A phenylalanine near the end of a helix sits at the centre of this site, where several of the starting nanobody's hydrophobic side chains meet it. The target is an XRE family transcriptional regulator from Bacillota. All the structures and binding effects described here are computed, and none has been measured.

Target sequence: MSGVRNEKMYQLRLKMGLSQRQVAEAVGISQSSYAMIEGGHRHPRKEVEKKLADFFGVTVDELFFGRDNHGSRLEEGEPEGGGGGARGSPGD

Starting nanobody (VHH): QLQLVESGGGLVQAGGSLRLSCTASGSYTLIGWFRQGPGKEREFVAVINLGFGDTFYADSVKGRFTISRDNAKNTLYLQMNSLKSEDTAVYYCAARLSVSLREIVWGKGTRVTVSS

This is the structural model for those sequences.
Amino acid sequence: MSGVRNEKMYQLRLKMGLSQRQVAEAVGISQSSYAMIEGGHRHPRKEVEKKLADFFGVTVDELFFGRDNHGSRLEEGEPEGGGGGARGSPGD
Amino acid sequence: QLQLVESGGGLVQAGGSLRLSCTASGSYTLIGWFRQGPGKEREFVAVINLGFGDTFYADSVKGRFTISRDNAKNTLYLQMNSLKSEDTAVYYCAARLSVSLREIVWGKGTRVTVSS
């Protein structure tokens, strides 16, 4: 196993109640390609990167590079709803 | 608290049309329709990204269903044309909140039955 599962993407998909095939269809890639991306074995091209972020309703930074804790940072009194701020830092 | 209220479900003959509505109060980044047919897992139907306005459709409904939104009324619509028996399901409105990116809020659902 050479990848680390993209935990943010995995949890976003599960909360929507979707299979990997359903996400792949929505963004126009093969199921195997999506599985490789979610599994952390492959980073998508920029077009697919954006489509996945848009499909899940998050930013590219939140989905791939980092800071899925924008909601958690609200606990610190900063209003960081949905907006950018991820910089490749670890997510929750 | 985000609240989603669906309406517009009912019985319709195959080949017919139906329009679902979802009144959605609150702030969200994504809103859309999902459905669950008898004995099936819930599946995605259509979603709209509210930041960029991009829409996404399941392959099974492309060309027949249209998602749209009335911004002034905070109402999401699903226009369903050329209905098939396979479209029989409970249809759910769902939204991802702007202030909590992990949260999806689900409506109670509205039943659509397509008879042949």
């Amino acid at each position: 196993m050479s990848g680390v599962r993209n935990e943010k993407m995995y949890q976003l998909r599960l909360k929507m109640g979707l299979s990997q095939r359903q996400v792949a269809e929505a963004v126009g890639i093969s199921q195997s390609s999506y599985a490789m991306i979610e599994g952390g074995h492959r980073h998508p091209r920029k077009e697919v990167e954006k489509k996945l972020a848009d499909f899940f309703g998050v930013t590219v930074d939140e989905l791939f590079f980092g800071r899925d804790n924008h909601g958690s940072r609200l606990e610190e009194g900063e209003p960081e709803g949905g907006g950018g701020g991820a910089r490749g830092s670890p997510g929750d | 608290q985000l609240q989603l209220v669906e309406s517009g479900g009912g019985l319709v003959q195959a080949g017919g049309s139906l329009r679902l509505s979802c009144t959605a109060s609150g702030s969200y980044t994504l809103i859309g329709w999902f459905r669950q047919g008898p004995g099936k897992e819930r599946e995605f139907v259509a979603v709209i990204n509210l930041g960029f306005g991009d829409t996404f459709y399941a392959d099974s409904v492309k060309g027949r269903f249209t998602i749209s939104r009335d911004n002034a009324k905070n109402t999401l619509y699903l226009q369903m044309n050329s209905l098939k028996s396979e479209d029989t399901a409970v249809y759910y409105c769902a939204a991802r909140l702007s202030v909590s990116l992990r949260e999806i809020v689900w409506g109670k659902g509205t039943r659509v039955t397509v008879s042949s």

Numbering runs sequentially along each chain, with no antibody scheme. The central residue is target Phe55, met by binder Leu30, Phe44, Val47 and Phe56. Target Leu12, Lys15, Met16 and Leu18 form one flank, and Lys50, Asp54 and Gly57 a more polar one. Watch the labels, because both chains have an Asp54 and a Phe56. Each design is made from, and compared with, the running best, initially the starting nanobody.

With F56D, predicted binding is much weaker. Binder Phe56 lies against target Asp54 and Phe55, and the aspartate version cannot be placed reliably on the target. Losing the ring and putting a negative charge near target Asp54 are both plausible causes.

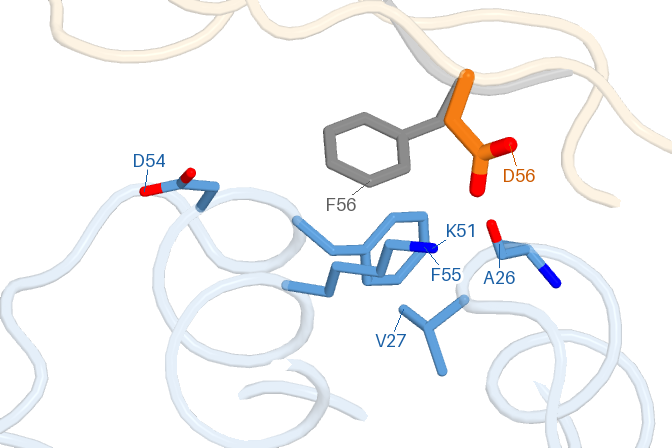
F56D laid onto the earlier pose near target Asp54 and Phe55, with the old side chain gray, the new one orange and target residues blue. Here and below, any dashes link polar atoms that lie close in one sampled model; the discussion ignores those that don't recur across predictions.

N49H/F52R is predicted to impair binding. Binder Asn49 rests on target Asp54 and hydrogen-bonds to its backbone, while binder Phe52 only grazes target Lys50 and Asp54. No trustworthy arrangement emerges for this design, so neither change can be singled out.

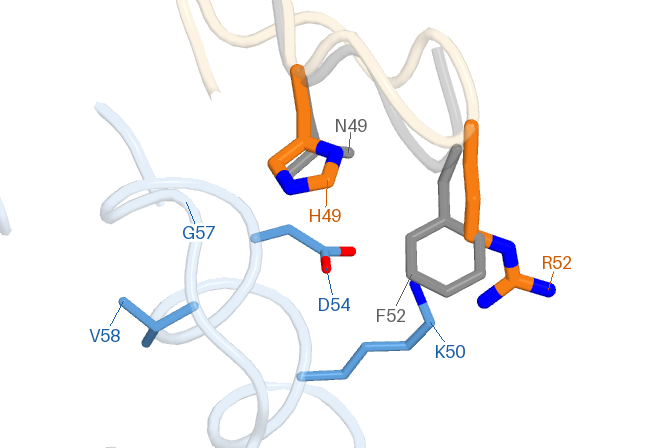
N49H/F52R beside target Lys50, Asp54, Gly57 and Val58.

D54H leaves predicted binding about the same. Binder Asp54 forms a salt bridge with target Lys50 but sits close to the like charge of target Asp54. Histidine trades both for a hydrogen bond to that aspartate, and the gains and losses may cancel. The change is not kept.

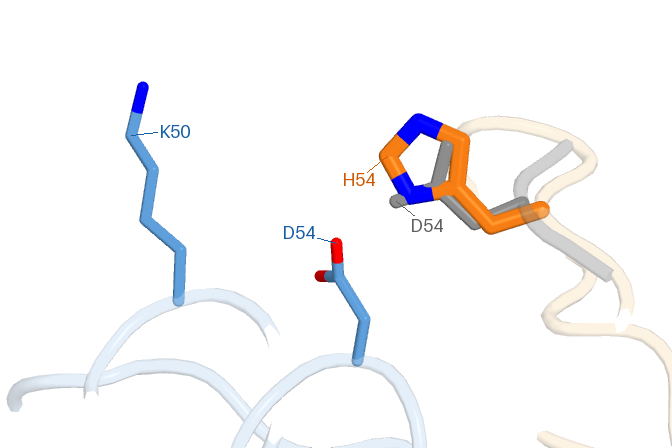
D54H with target Lys50 and Asp54.

The D54T design is expected to be a much stronger binder and becomes the running best. Threonine also gives up the salt bridge and the repulsion, but it both hydrogen-bonds to target Asp54 and packs against it. Binder Phe56 now reaches target Val27 too. Since histidine removes the charge without a predicted benefit, threonine's closer fit probably matters.

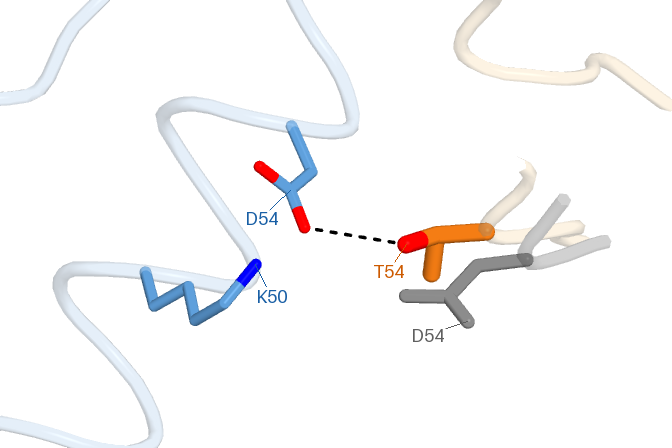
D54T next to target Lys50 and Asp54.

For I104M, the predicted effect is positive, and the change is carried forward. In the running best, binder Ile104 touches target Lys15, whereas methionine contacts both Lys15 and Met16. Its longer, flexible chain seems to follow this nonpolar surface better, although binder Leu30 loses contact with target Phe56.

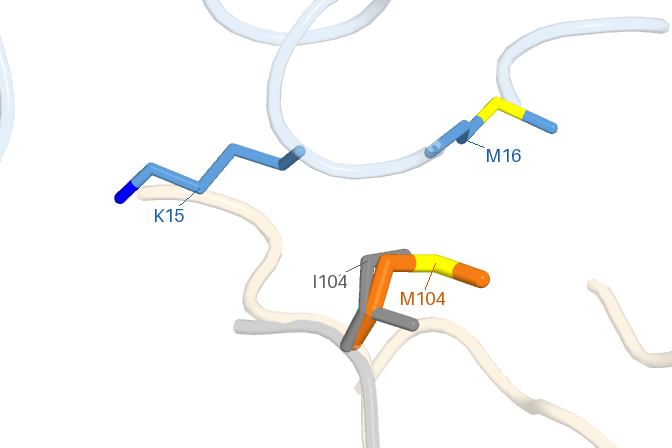
I104M by target Lys15 and Met16, with the old binder laid onto the new pose.

F56L/S100R is predicted to impair binding severely. Binder Phe56 spans target Val27, Lys51, Asp54 and Phe55, and leucine retains only Phe55. The nanobody shifts, gaining contacts through its Leu30 and Phe52 but losing some through Thr29, Phe44 and Val47. Binder position 100 makes no lasting contact with either side chain, so the missing ring is the likelier cause, though it is not isolated here.

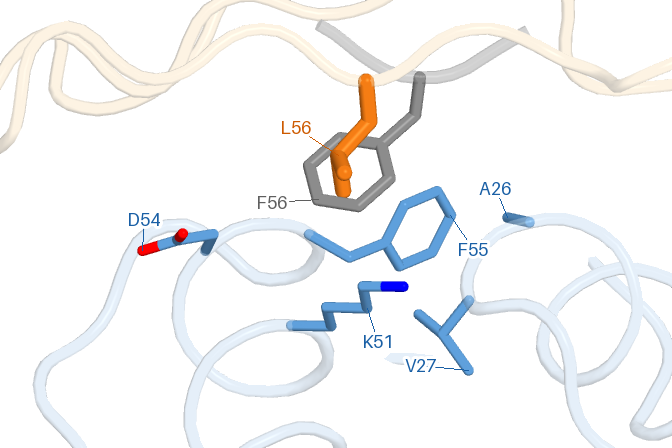
F56L among target Val27, Lys51, Asp54 and Phe55.

Predicted binding is far weaker with T29S/F56I. Serine keeps binder Thr29's hydrogen bond to the target Gly57 backbone but loses the packing there. Isoleucine, like leucine, reaches only target Phe55, and a new contact between binder Leu101 and target Glu62 does not compensate. Either change could contribute, but hydrophobicity alone looks insufficient at binder position 56.

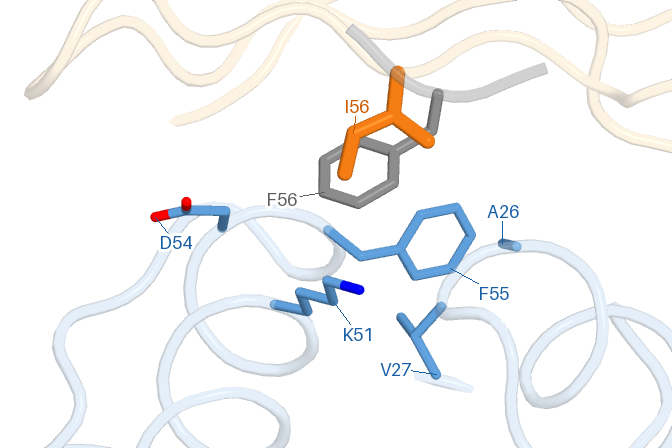
F56I with target Val27, Lys51, Asp54 and Phe55.

F52N/L101D is predicted to improve binding, and both changes join the running best. Binder Phe52 and Leu101 hardly meet the target. Their replacements engage it, with Asn52 hydrogen-bonding to target Asp54 and Asp101 making a backbone hydrogen bond with target Lys15. Meanwhile, binder Asn49 stops packing against target Asp54, and binder Thr54 loses its hydrogen bond to it. Polar groups may suit these edge positions better than poorly buried hydrophobes, but the credit cannot be divided.

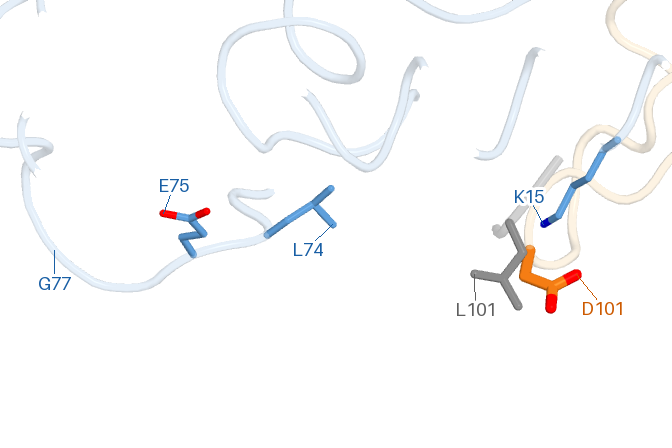
L101D near target Lys15, Leu74, Glu75 and Gly77.

F56Y has a strongly negative predicted effect. Tyrosine keeps the ring's contacts with target Lys51, Asp54 and Phe55, adds Ala26 and Val27, and hydrogen-bonds to the Lys51 backbone. Binder Thr29 loses its packing on target Gly57, but the contacts hardly explain so large a drop. Perhaps the hydroxyl is costly to bury in this pocket.

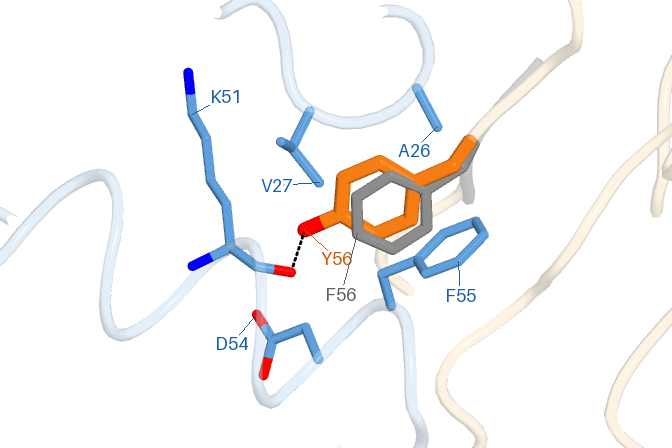
F56Y among target Ala26, Val27, Lys51, Asp54 and Phe55.

T54R makes no appreciable difference to predicted binding. Binder Thr54 by now only brushes target Asp54, while arginine lies against it and forms a salt bridge. The cost of desolvating and ordering a long side chain may offset that attraction. Threonine stays.

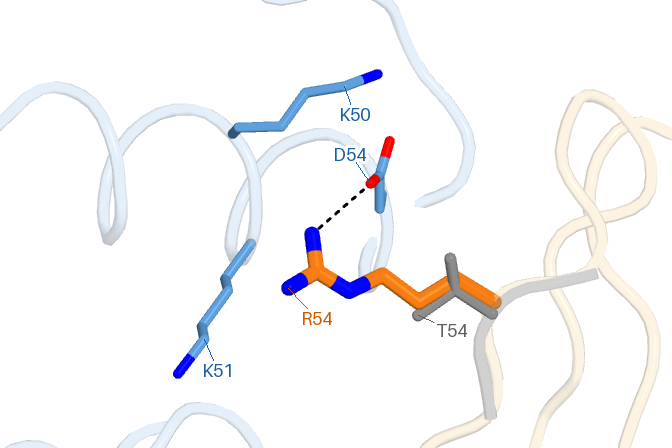
T54R beside target Lys50, Lys51 and Asp54.

With T29Q, the nanobody is expected to be a weaker binder. Its Thr29 packs against target Gly57 and hydrogen-bonds to the backbone there, while glutamine makes only glancing contact. Binder Leu30 picks up target Met16 and Phe56, yet a short hydroxyl-bearing side chain appears to fit this loop better.

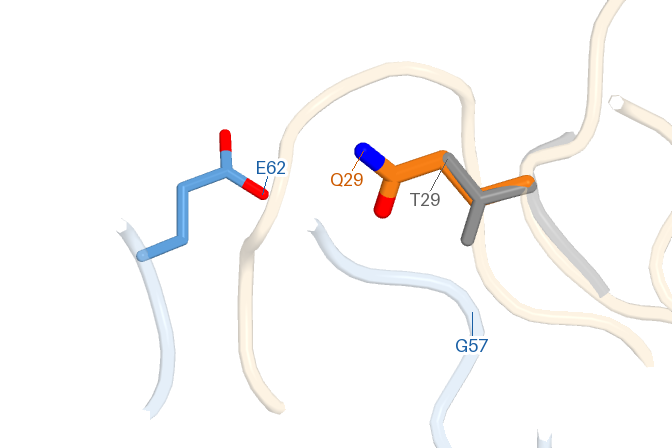
T29Q near target Gly57 and Glu62, with the old binder laid onto the new pose.

The predicted effect of L30I is roughly neutral, so leucine remains. Binder Leu30 contacts target Phe55 and Gly57, and isoleucine contacts target Met16 and Phe56 instead. This looks like an even exchange of packing partners.

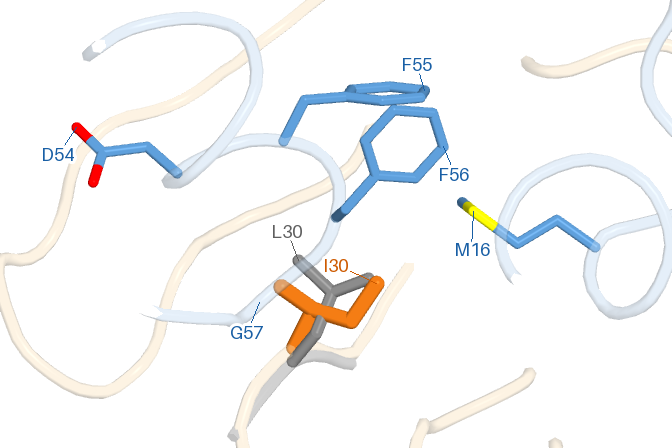
L30I with target Met16, Phe55, Phe56 and Gly57.

V47Y makes predicted binding much weaker. Binder Val47 sits against target Phe55, and tyrosine extends to Met16 as well. However, binder Phe34 loses target Met16, binder Phe56 loses target Lys51, and binder Thr29 no longer packs against target Gly57. The bulky ring probably crowds the centre and displaces its neighbours.

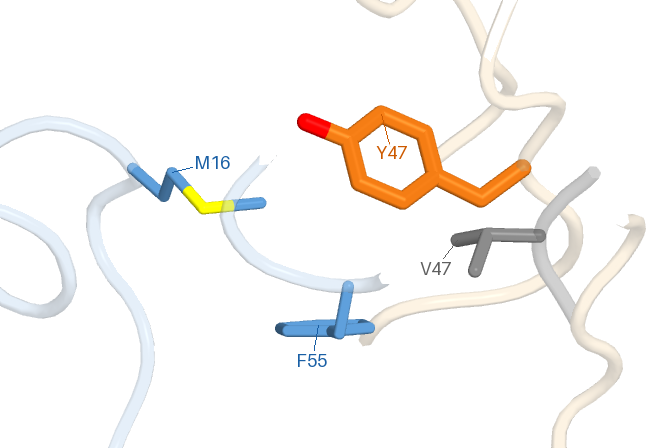
V47Y against target Met16 and Phe55.

For N49Y, the predicted effect is negative. Tyrosine replaces binder Asn49's hydrogen bond to the target Asp54 backbone with packing on target Asp54 and Gly57. Binder Thr29 loses its own packing on Gly57, while binder Leu30 gains target Phe56. Extra surface contact seems a poor substitute for the hydrogen bond.

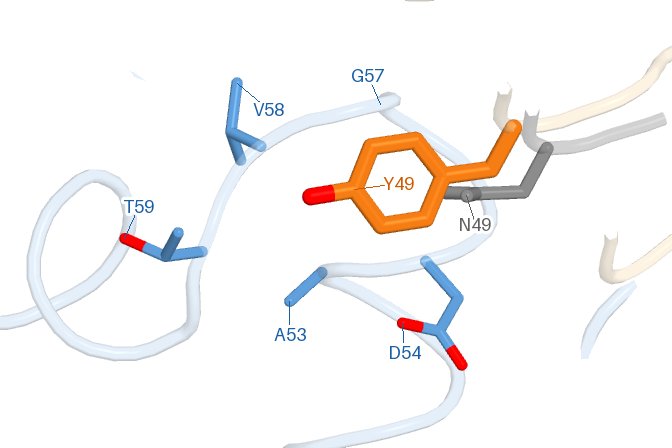
N49Y alongside target Ala53, Asp54 and Gly57.

R96Y/E103Q is expected to give a far weaker binder. Binder Arg96 lies across target Leu12 and Met16 and hydrogen-bonds to the backbones of target Leu12 and Phe56. Tyrosine keeps all of this except the Phe56 bond. Gln103 loses binder Glu103's packing and salt bridge with target Lys15. Binder Thr29, Phe34 and Trp106 also lose packing, although binder Phe56 gains target Val27. Either change, or both, could be responsible.

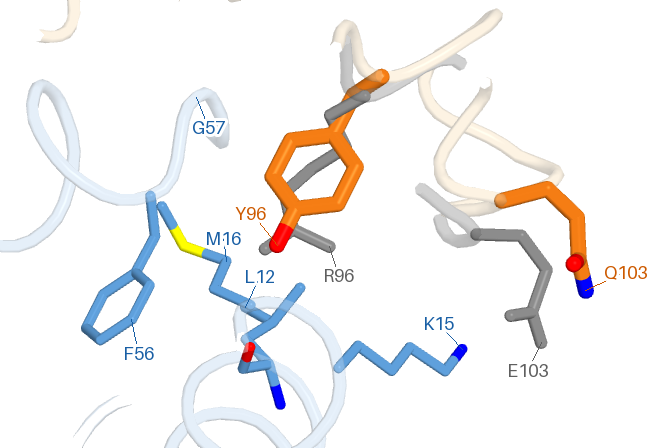
R96Y/E103Q with target Leu12, Lys15, Met16 and Phe56.

R96V on its own is predicted to impair binding. Valine only skims target Met16 and Phe56, and its side chain cannot donate hydrogen bonds. This suggests that binder Arg96 earns its place by combining a long aliphatic stem for packing with a guanidinium group that reaches the target backbone.

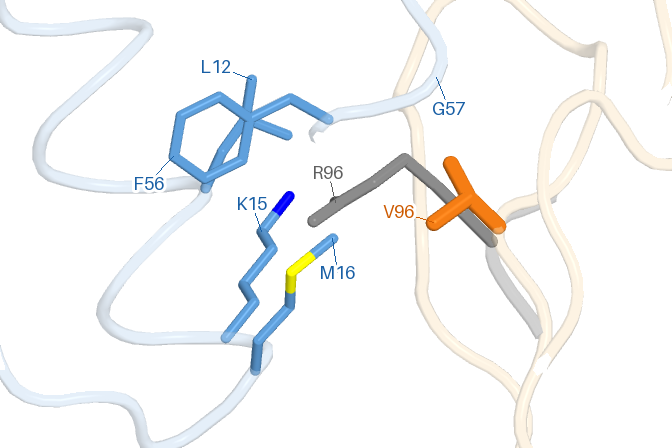
R96V near target Leu12, Met16 and Phe56.

With N49D, predicted binding is far weaker. Aspartate is nearly the same shape as binder Asn49 and touches target Asp54, but the backbone hydrogen bond is gone and like charges now sit together. That repulsion may be why the predicted penalty is larger than for tyrosine.

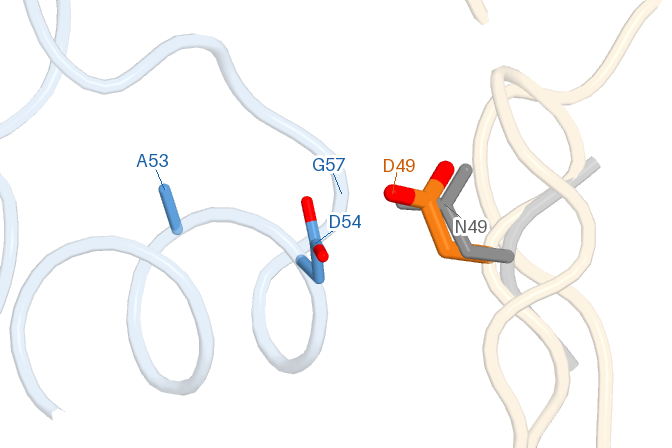
N49D beside target Ala53, Asp54 and Gly57.

The best design overall carries F52N/D54T/L101D/I104M. It is expected to be a much stronger binder than the starting nanobody, and its interface is modelled with confidence.

Final sequence: QLQLVESGGGLVQAGGSLRLSCTASGSYTLIGWFRQGPGKEREFVAVINLGNGTTFYADSVKGRFTISRDNAKNTLYLQMNSLKSEDTAVYYCAARLSVSDREMVWGKGTRVTVSS

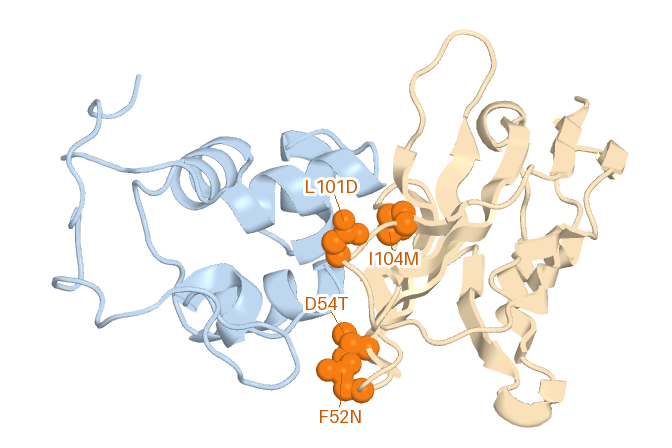
The whole final complex, with the target pale blue, the binder pale orange and the side chains of F52N/D54T/L101D/I104M as orange spheres.

For this target, the predictions favor a closely fitted hydrophobic centre around target Phe55. Binder position 56 does best with phenylalanine, since every design with aspartate, leucine, isoleucine or tyrosine there is predicted to bind far more weakly. Binder position 47 favors compact valine over tyrosine, while position 30 accepts leucine or isoleucine. Methionine at binder position 104 suits target Lys15 and Met16. Binder Phe34, Phe44 and Trp106 complete the nonpolar surface, though none is varied here.

Around that centre, the predictions favor side chains that hydrogen-bond to the target backbone, namely binder Thr29, Asn49 and Arg96. Near target Asp54 they favor neutral polar groups, with threonine at binder position 54 (arginine does about as well) and asparagine at 52, the latter supported only together with Asp101. Avoid acidic side chains facing target Asp54, extra bulk in the centre, and changes that give up a backbone hydrogen bond for more packing.